Designing a minibinder against a DUF29 protein

The target was a DUF29 domain-containing protein from Pleurocapsales, possibly one domain of it: MMVNEARLYNQDFNLWLEQTAIAIKNQDVANMDWEGLLETIEDMGASEKRALRSYVKRLIEHILKLKYWESERQYNQKHWEKEIVNFREEIKDILKDSPSLNSYLEENYQDWFRKSVKAMAKEFDLPKDIFEPLETILKDE

The starting design was a 65-residue minibinder: SELERMYEPIAELIVLQGKNLGLVSDDDEVTDETIRRAASRFPSDVDSAEARLFRAMLDFARARL

Computed backbone of the complex, before any changes:
Amino acid sequence: MMVNEARLYNQDFNLWLEQTAIAIKNQDVANMDWEGLLETIEDMGASEKRALRSYVKRLIEHILKLKYWESERQYNQKHWEKEIVNFREEIKDILKDSPSLNSYLEENYQDWFRKSVKAMAKEFDLPKDIFEPLETILKDE
Amino acid sequence: SELERMYEPIAELIVLQGKNLGLVSDDDEVTDETIRRAASRFPSDVDSAEARLFRAMLDFARARL
Repeated sequence: MMVNEARLYNQDFNLWLEQTAIAIKNQDVANMDWEGLLETIEDMGASEKRALRSYVKRLIEHILKLKYWESERQYNQKHWEKEIVNFREEIKDILKDSPSLNSYLEENYQDWFRKSVKAMAKEFDLPKDIFEPLETILKDE
Repeated sequence: SELERMYEPIAELIVLQGKNLGLVSDDDEVTDETIRRAASRFPSDVDSAEARLFRAMLDFARARL
């Protein structure tokens, strides 16, 4: 039981999810993969945090591009402005759905900004020691 | 009983996922009210394998409240 259940979790995660939901519905105590279920729940929480981090990083990067990548601005300005609006909306939606993530965002924002600056510096010139407060990047126009 | 052995870990995991999704407070304890709150706030129209699993957990626990 244990080895085969662990292998399904690793071989076809979606099927494992469906079979686990069925086992719960049928109250099938003997076939519950408790370790896999705990790992799944922990991964879902990490997935939400990953989505938030991804959108915030992309928002920061597009703001930096719009502000400092002058050679590309004439071709990309409308696209970058549209993406900024979209990323702000996605971040707001995540925080509305998961309010506990506000603390996570606040605790990590400075590190994410610094890493985004480091990544963008490989593409175009940036001023030294730039930083924008979280409130500034999330503010619609 | 075997159902009691199934309920307690499911209740704990419901509260953990409720915290992950922001359906309950990070400092909420595993109680009937916390589970009821998570169940009432979880969207009924999300249709993913993960959502179906969580809904099965909620349905199992709610039957025992």

The site was a largely helical surface with a hydrophobic centre formed by target I24, W34, L37 and I41. Binder helix 1 lay across it with M6, P9, I10 and L13, reaching from the target's V29 loop to S98. Binder helix 3 covered the neighbouring stretch, from target L17 to Q27. Every structure and every effect on binding described here was predicted by computer, and none was measured.

The first variant combined M to V at position 6 with N to L at position 20, and was predicted to be damaging. In helix 1, binder M6 had reached target I24, Q27, V29, M32 and W34, whereas the shorter valine kept only V29 and W34. Binder L20 rested against target I41 and E42 but could not make the asparagine's hydrogen bond to the I41 backbone. Either loss might have been responsible.

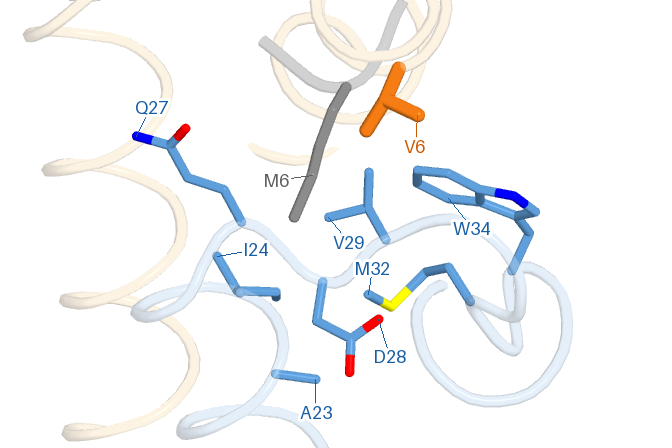
M to V at position 6 near target I24, Q27, V29, M32 and W34, with the old side chain gray, the new one orange and the target's residues blue. Dashes in these pictures mark polar contacts in a single prediction; the text counts only contacts that most of the models share.

R to K at position 52, in helix 3, was predicted to be damaging. The arginine had formed a salt bridge with target E18, while the lysine only grazed target A21. Lysine keeps the charge but has a shorter reach and fewer hydrogen-bond donors, which may explain the lost pairing.

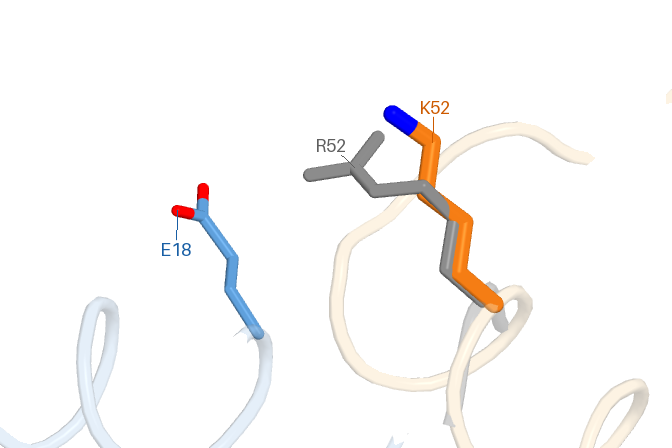
R to K at position 52, with target E18.

E to D at position 2 was predicted to be tolerated, with essentially no change, so the starting design remained the current lead. Both acids lay against target V29 at the beginning of helix 1. The salt bridge from binder R52 to target E18 disappeared here too, suggesting that its loss alone did not explain the lysine result.

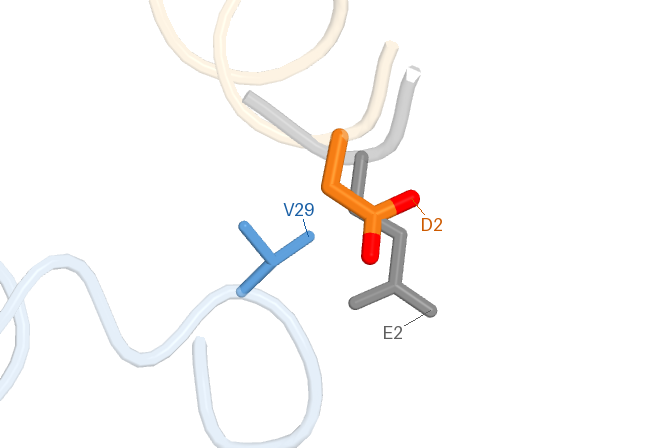
E to D at position 2, with target V29.

The replacement of A with I at position 49 was predicted to be severely damaging. The alanine in helix 3 had sat against target L17, and with isoleucine the binder could not be placed reliably. A branched side chain may have been too bulky for so close an approach.

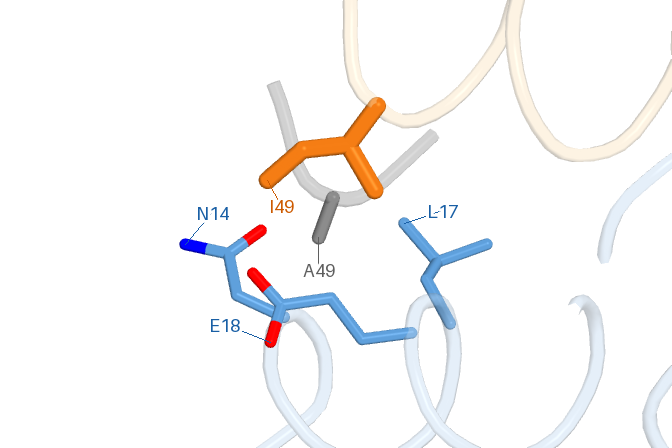
A to I at position 49, with target N14, L17 and E18.

Next came E to Y at position 50, which was predicted to be damaging. In helix 3, the glutamate had touched target L17 and M44, and the tyrosine added F13 and T40. The contacts did not explain the decline, a reminder that touching more of the target need not improve a design.

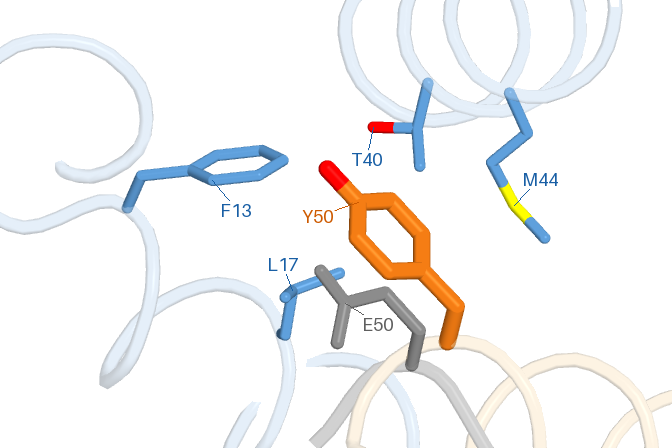
E to Y at position 50, with target F13, L17, T40 and M44.

Together, Q to R at position 17 and L to M at position 21 were predicted to be advantageous, and this variant became the current lead. Binder Q17 had lain against target I41 and M44. The arginine kept M44 and added a salt bridge to target E48, a natural use of a long chain with a charged tip. At binder position 21, a backbone hydrogen bond to target S98 gave way to one between the main chains of M21 and target S100.

Elsewhere, binder N20 exchanged its bond to target I41 for a backbone bond to S100, binder P43 met target D97, and binder D45 paired with target K96, while the R52 salt bridge was lost. Neither replacement could be credited alone.

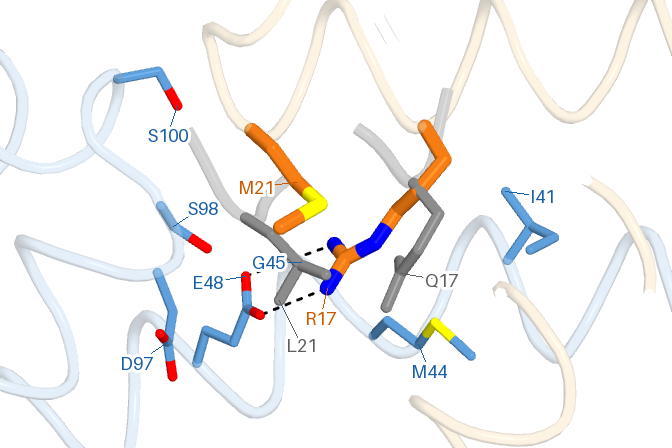
Q to R at position 17 and L to M at position 21, with target M44, E48, S98 and S100.

R to V at position 17 was predicted to be highly damaging. The arginine had engaged target M44 and E48, but the valine variant had no dependable binding mode. Valine is shorter than arginine or the original glutamine, lacks their polar ends and suits helices poorly, and any of these could have mattered.

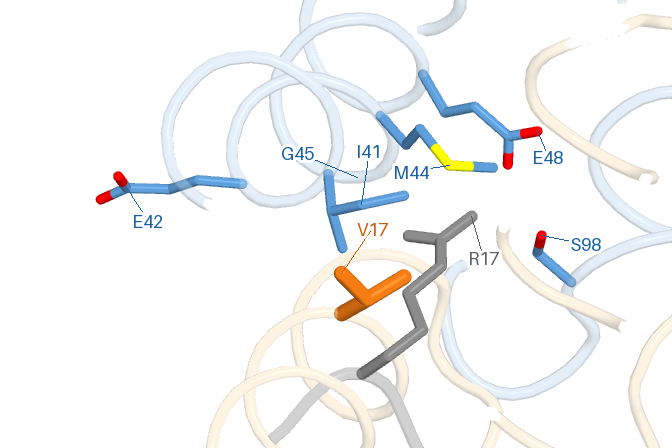
R to V at position 17, with target I41, M44 and E48.

A variant carrying I to M at position 10 and F to Y at position 54 was predicted to be damaging. Binder M10 touched target I24 and W34 just as the isoleucine had, although binder M6 lost I24 and Q27. In helix 3, F54 had only brushed target I41, and the tyrosine made no lasting contact. Disturbed hydrophobic packing was a plausible cause, but the two effects could not be separated.

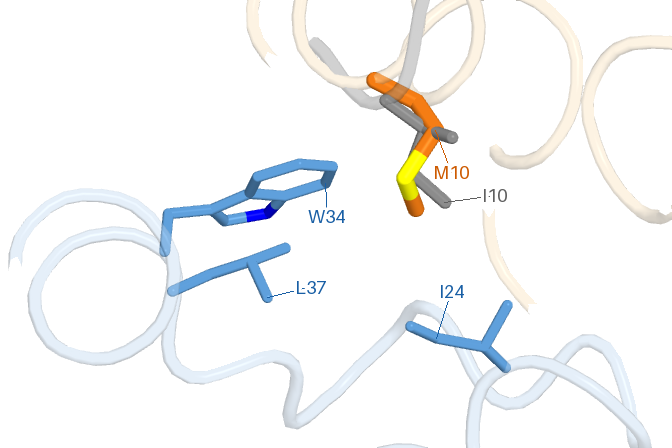
I to M at position 10, with target I24, W34 and L37.

N to Q at position 20 was predicted to be advantageous and was carried into the current lead. The asparagine had held only a backbone hydrogen bond to target S100. Glutamine kept it, restored the hydrogen bond to the target I41 backbone and lay against target G45. Its extra methylene probably let the amide reach I41 while the binder stayed close to S100. Binder L23 also settled against target P99 and binder F54 against I41, though the D45 salt bridge was lost.

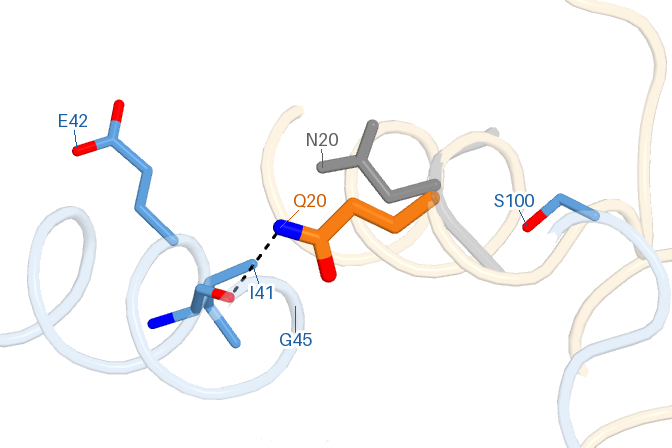
N to Q at position 20, with target I41, G45 and S100.

Pairing L to V at position 13 with Q to N at position 20 was predicted to be very damaging. Binder V13 kept the leucine's partners, target L37, L38 and I41. The asparagine, however, only skimmed target I41, G45 and S100, and binder M21, L23 and P43 lost their packing against target S98, P99 and D97. This fitted a need for glutamine's length, although the smaller valine may also have contributed.

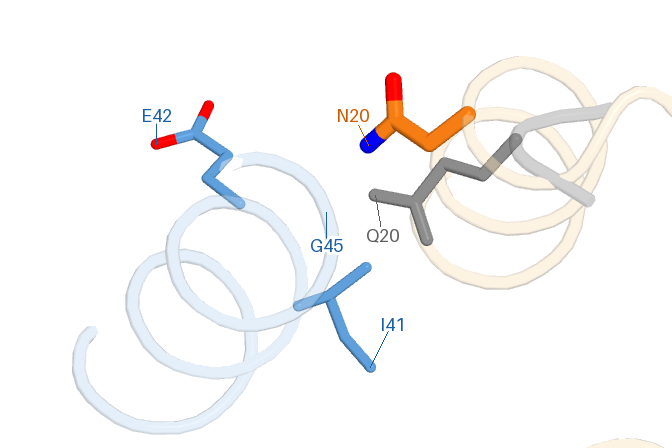
Q to N at position 20, with target I41, E42 and G45.

For A to F at position 56, the replacement was predicted to be severely damaging. The alanine in helix 3 had nestled against target A21, I24 and K25, and no convincing complex emerged with phenylalanine. A broad, rigid ring probably could not fit between the helices there.

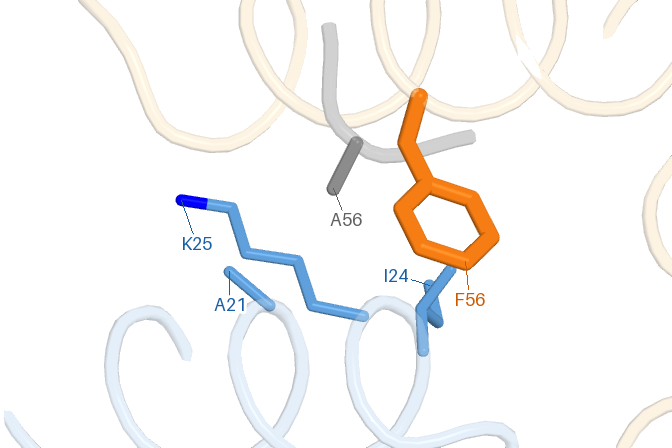
A to F at position 56, laid onto the earlier design's pose, with target A21, I24 and K25.

L to V at position 3, made with G to H at position 22, was predicted to be damaging. Binder V3 touched target Q27 as the leucine had. In the loop after helix 1, histidine pressed against target P99, which the glycine had hardly met. However, binder M21 lost its main-chain bond to target S100, and binder L23 lost P99. Glycine allows unusual backbone angles, so removing it may have distorted this turn, though its effect was not isolated.

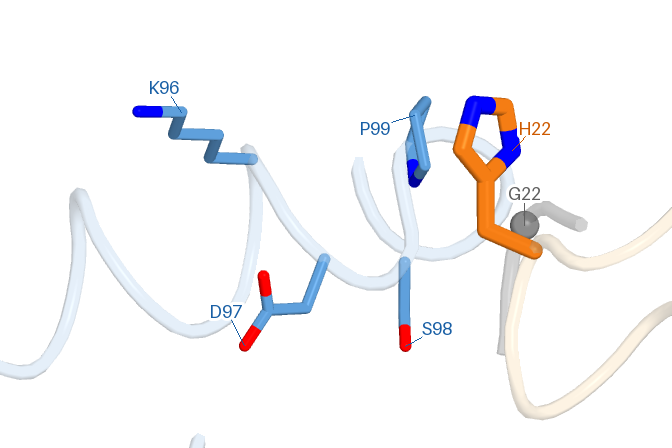
G to H at position 22, with the old binder laid onto the new pose, near target D97, S98 and P99.

A to M at position 56 was predicted to be advantageous, and the current lead took it on. Of the alanine's partners, target A21, I24 and K25, methionine kept only A21. Changes elsewhere suggested a small shift of the binder: R5 gained target V29 and E50 gained target F13 and T40, while binder L3, I10 and A49 lost target Q27, I24 and L17, respectively. The contacts did not clearly account for the gain, but a flexible, unbranched chain could presumably adapt where the phenylalanine ring could not.

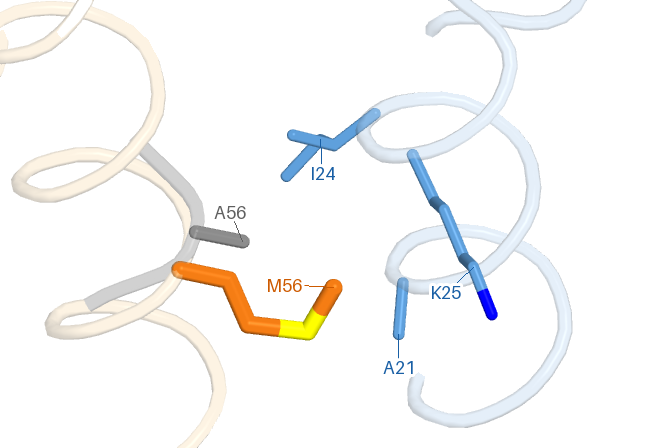
A to M at position 56, with target A21, I24 and K25.

R to K at position 64 was predicted to be tolerated, making no real difference, and was not kept. Near the end of helix 3, the arginine had once hydrogen-bonded to target Q27 but by now scarcely reached it. The lysine was equally peripheral, so there was probably little to lose.

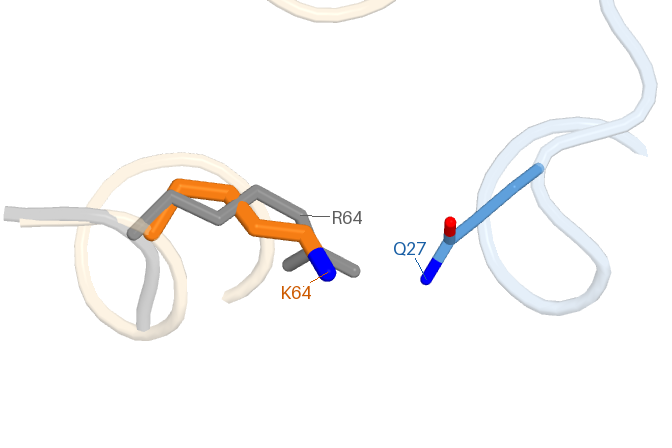
R to K at position 64, with target Q27.

The combination of E to L at position 2 and L to Y at position 16 was predicted to be highly damaging. Binder E2 had rested on target V29, and binder L16 had lightly touched target L38 and I41. The variant had no reliable placement, so it was unclear whether the lost acid or the bulkier ring was at fault.

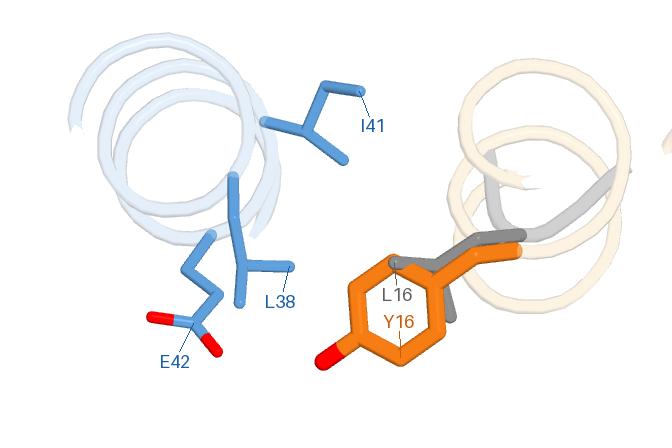
L to Y at position 16, laid onto the earlier design's pose, with target L38, I41 and E42.

With R to L at position 5 and Q to L at position 20, the change was predicted to be very damaging. Binder L5 kept the arginine's contact with target V29. Binder L20 touched only target E42, giving up the glutamine's bonds to I41 and S100 and its packing on G45. Binder R17 also lost target E48, and binder M21 switched its backbone bond from target S100 to S98. Removing the amide seemed the likelier cause, though leucine at position 20 had again been tested with another replacement.

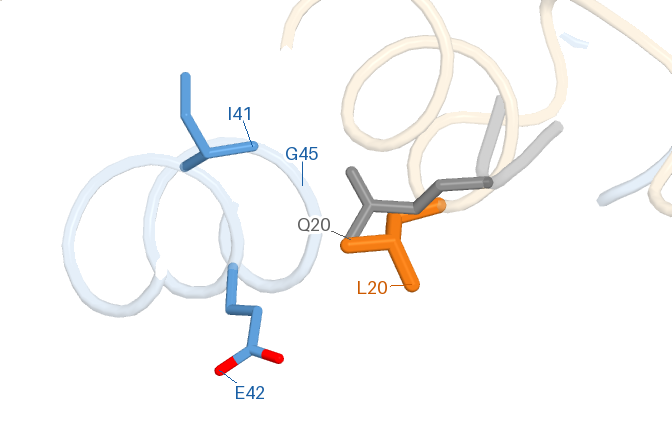
Q to L at position 20, with target I41, E42 and G45.

L to T at position 3 together with E to L at position 50 was predicted to be severely damaging. Binder L3 had been only marginally in contact with target Q27, whereas binder E50 had lain against target F13, T40 and M44. No trustworthy complex was obtained. As with tyrosine, a more hydrophobic residue at position 50 accompanied a decline, but the threonine could also have unsettled helix 1.

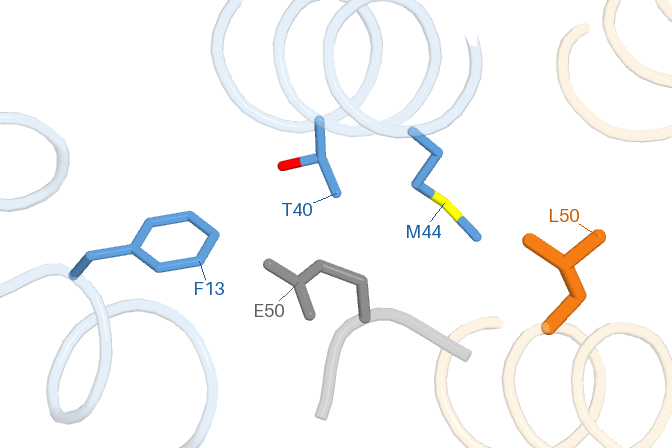
E to L at position 50, laid onto the earlier design's pose, with target F13, T40 and M44.

E to R at position 2 was predicted to be highly damaging. The glutamate had touched target V29, and with arginine the binder found no dependable position. Since aspartate had been tolerated, a negative charge seemed to matter, perhaps because acids stabilize the beginning of a helix. The contact with V29 did not itself explain this.

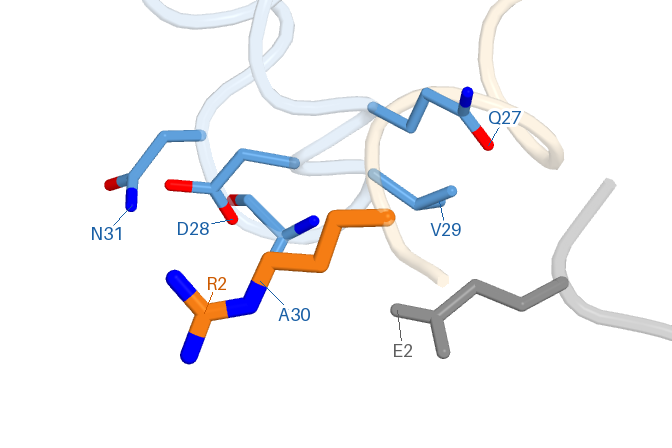
E to R at position 2, laid onto the earlier design's pose, with target Q27, D28 and V29.

The best design overall carried Q to R at position 17, N to Q at position 20, L to M at position 21 and A to M at position 56. It was predicted to be greatly advantageous relative to the start, with a confidently modelled interface. Its sequence was: SELERMYEPIAELIVLRGKQMGLVSDDDEVTDETIRRAASRFPSDVDSAEARLFRMMLDFARARL

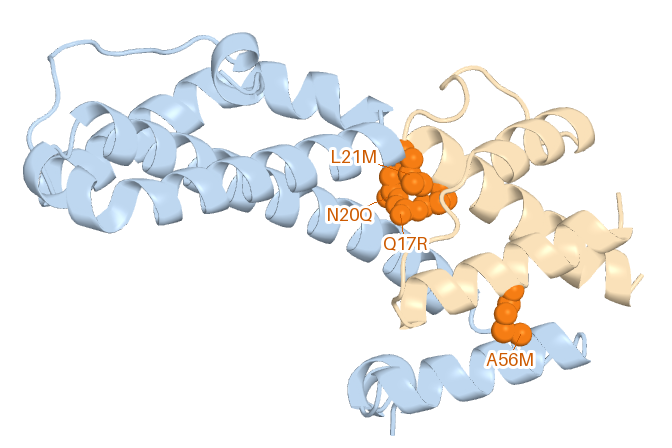
The whole final complex, with the target pale blue, the binder pale orange and the side chains that differ from the start as orange spheres.

The predictions favored a hydrophobic centre with polar anchors beside it. Binder M6, P9, I10 and L13 gathered around target W34, binder L53 covered target W16, L17, T20, A21 and L37, and binder F60 met target I24 and Q27. These positions carried much of the packing, although none was varied alone. The favored anchors were a long, basic R17 reaching target E48 and a Q20 amide reaching the target I41 backbone. Next to them, the binder backbone at Q20 and M21 bonded to target S100, with G22 retained in the turn.

The predictions also favored an acid at binder position 2, a small residue at 49, glutamate at 50, arginine over lysine at 52 and a flexible methionine at 56, while 64 accepted either basic residue. They argued against reversing the charge at position 2, a short branched chain at 17, branched bulk at 49 and aromatic rings at 50 or 56. Less certainly, because the evidence came from paired replacements, they disfavored shortening the hydrophobic side chains at 6 and 13 or removing the amide at 20.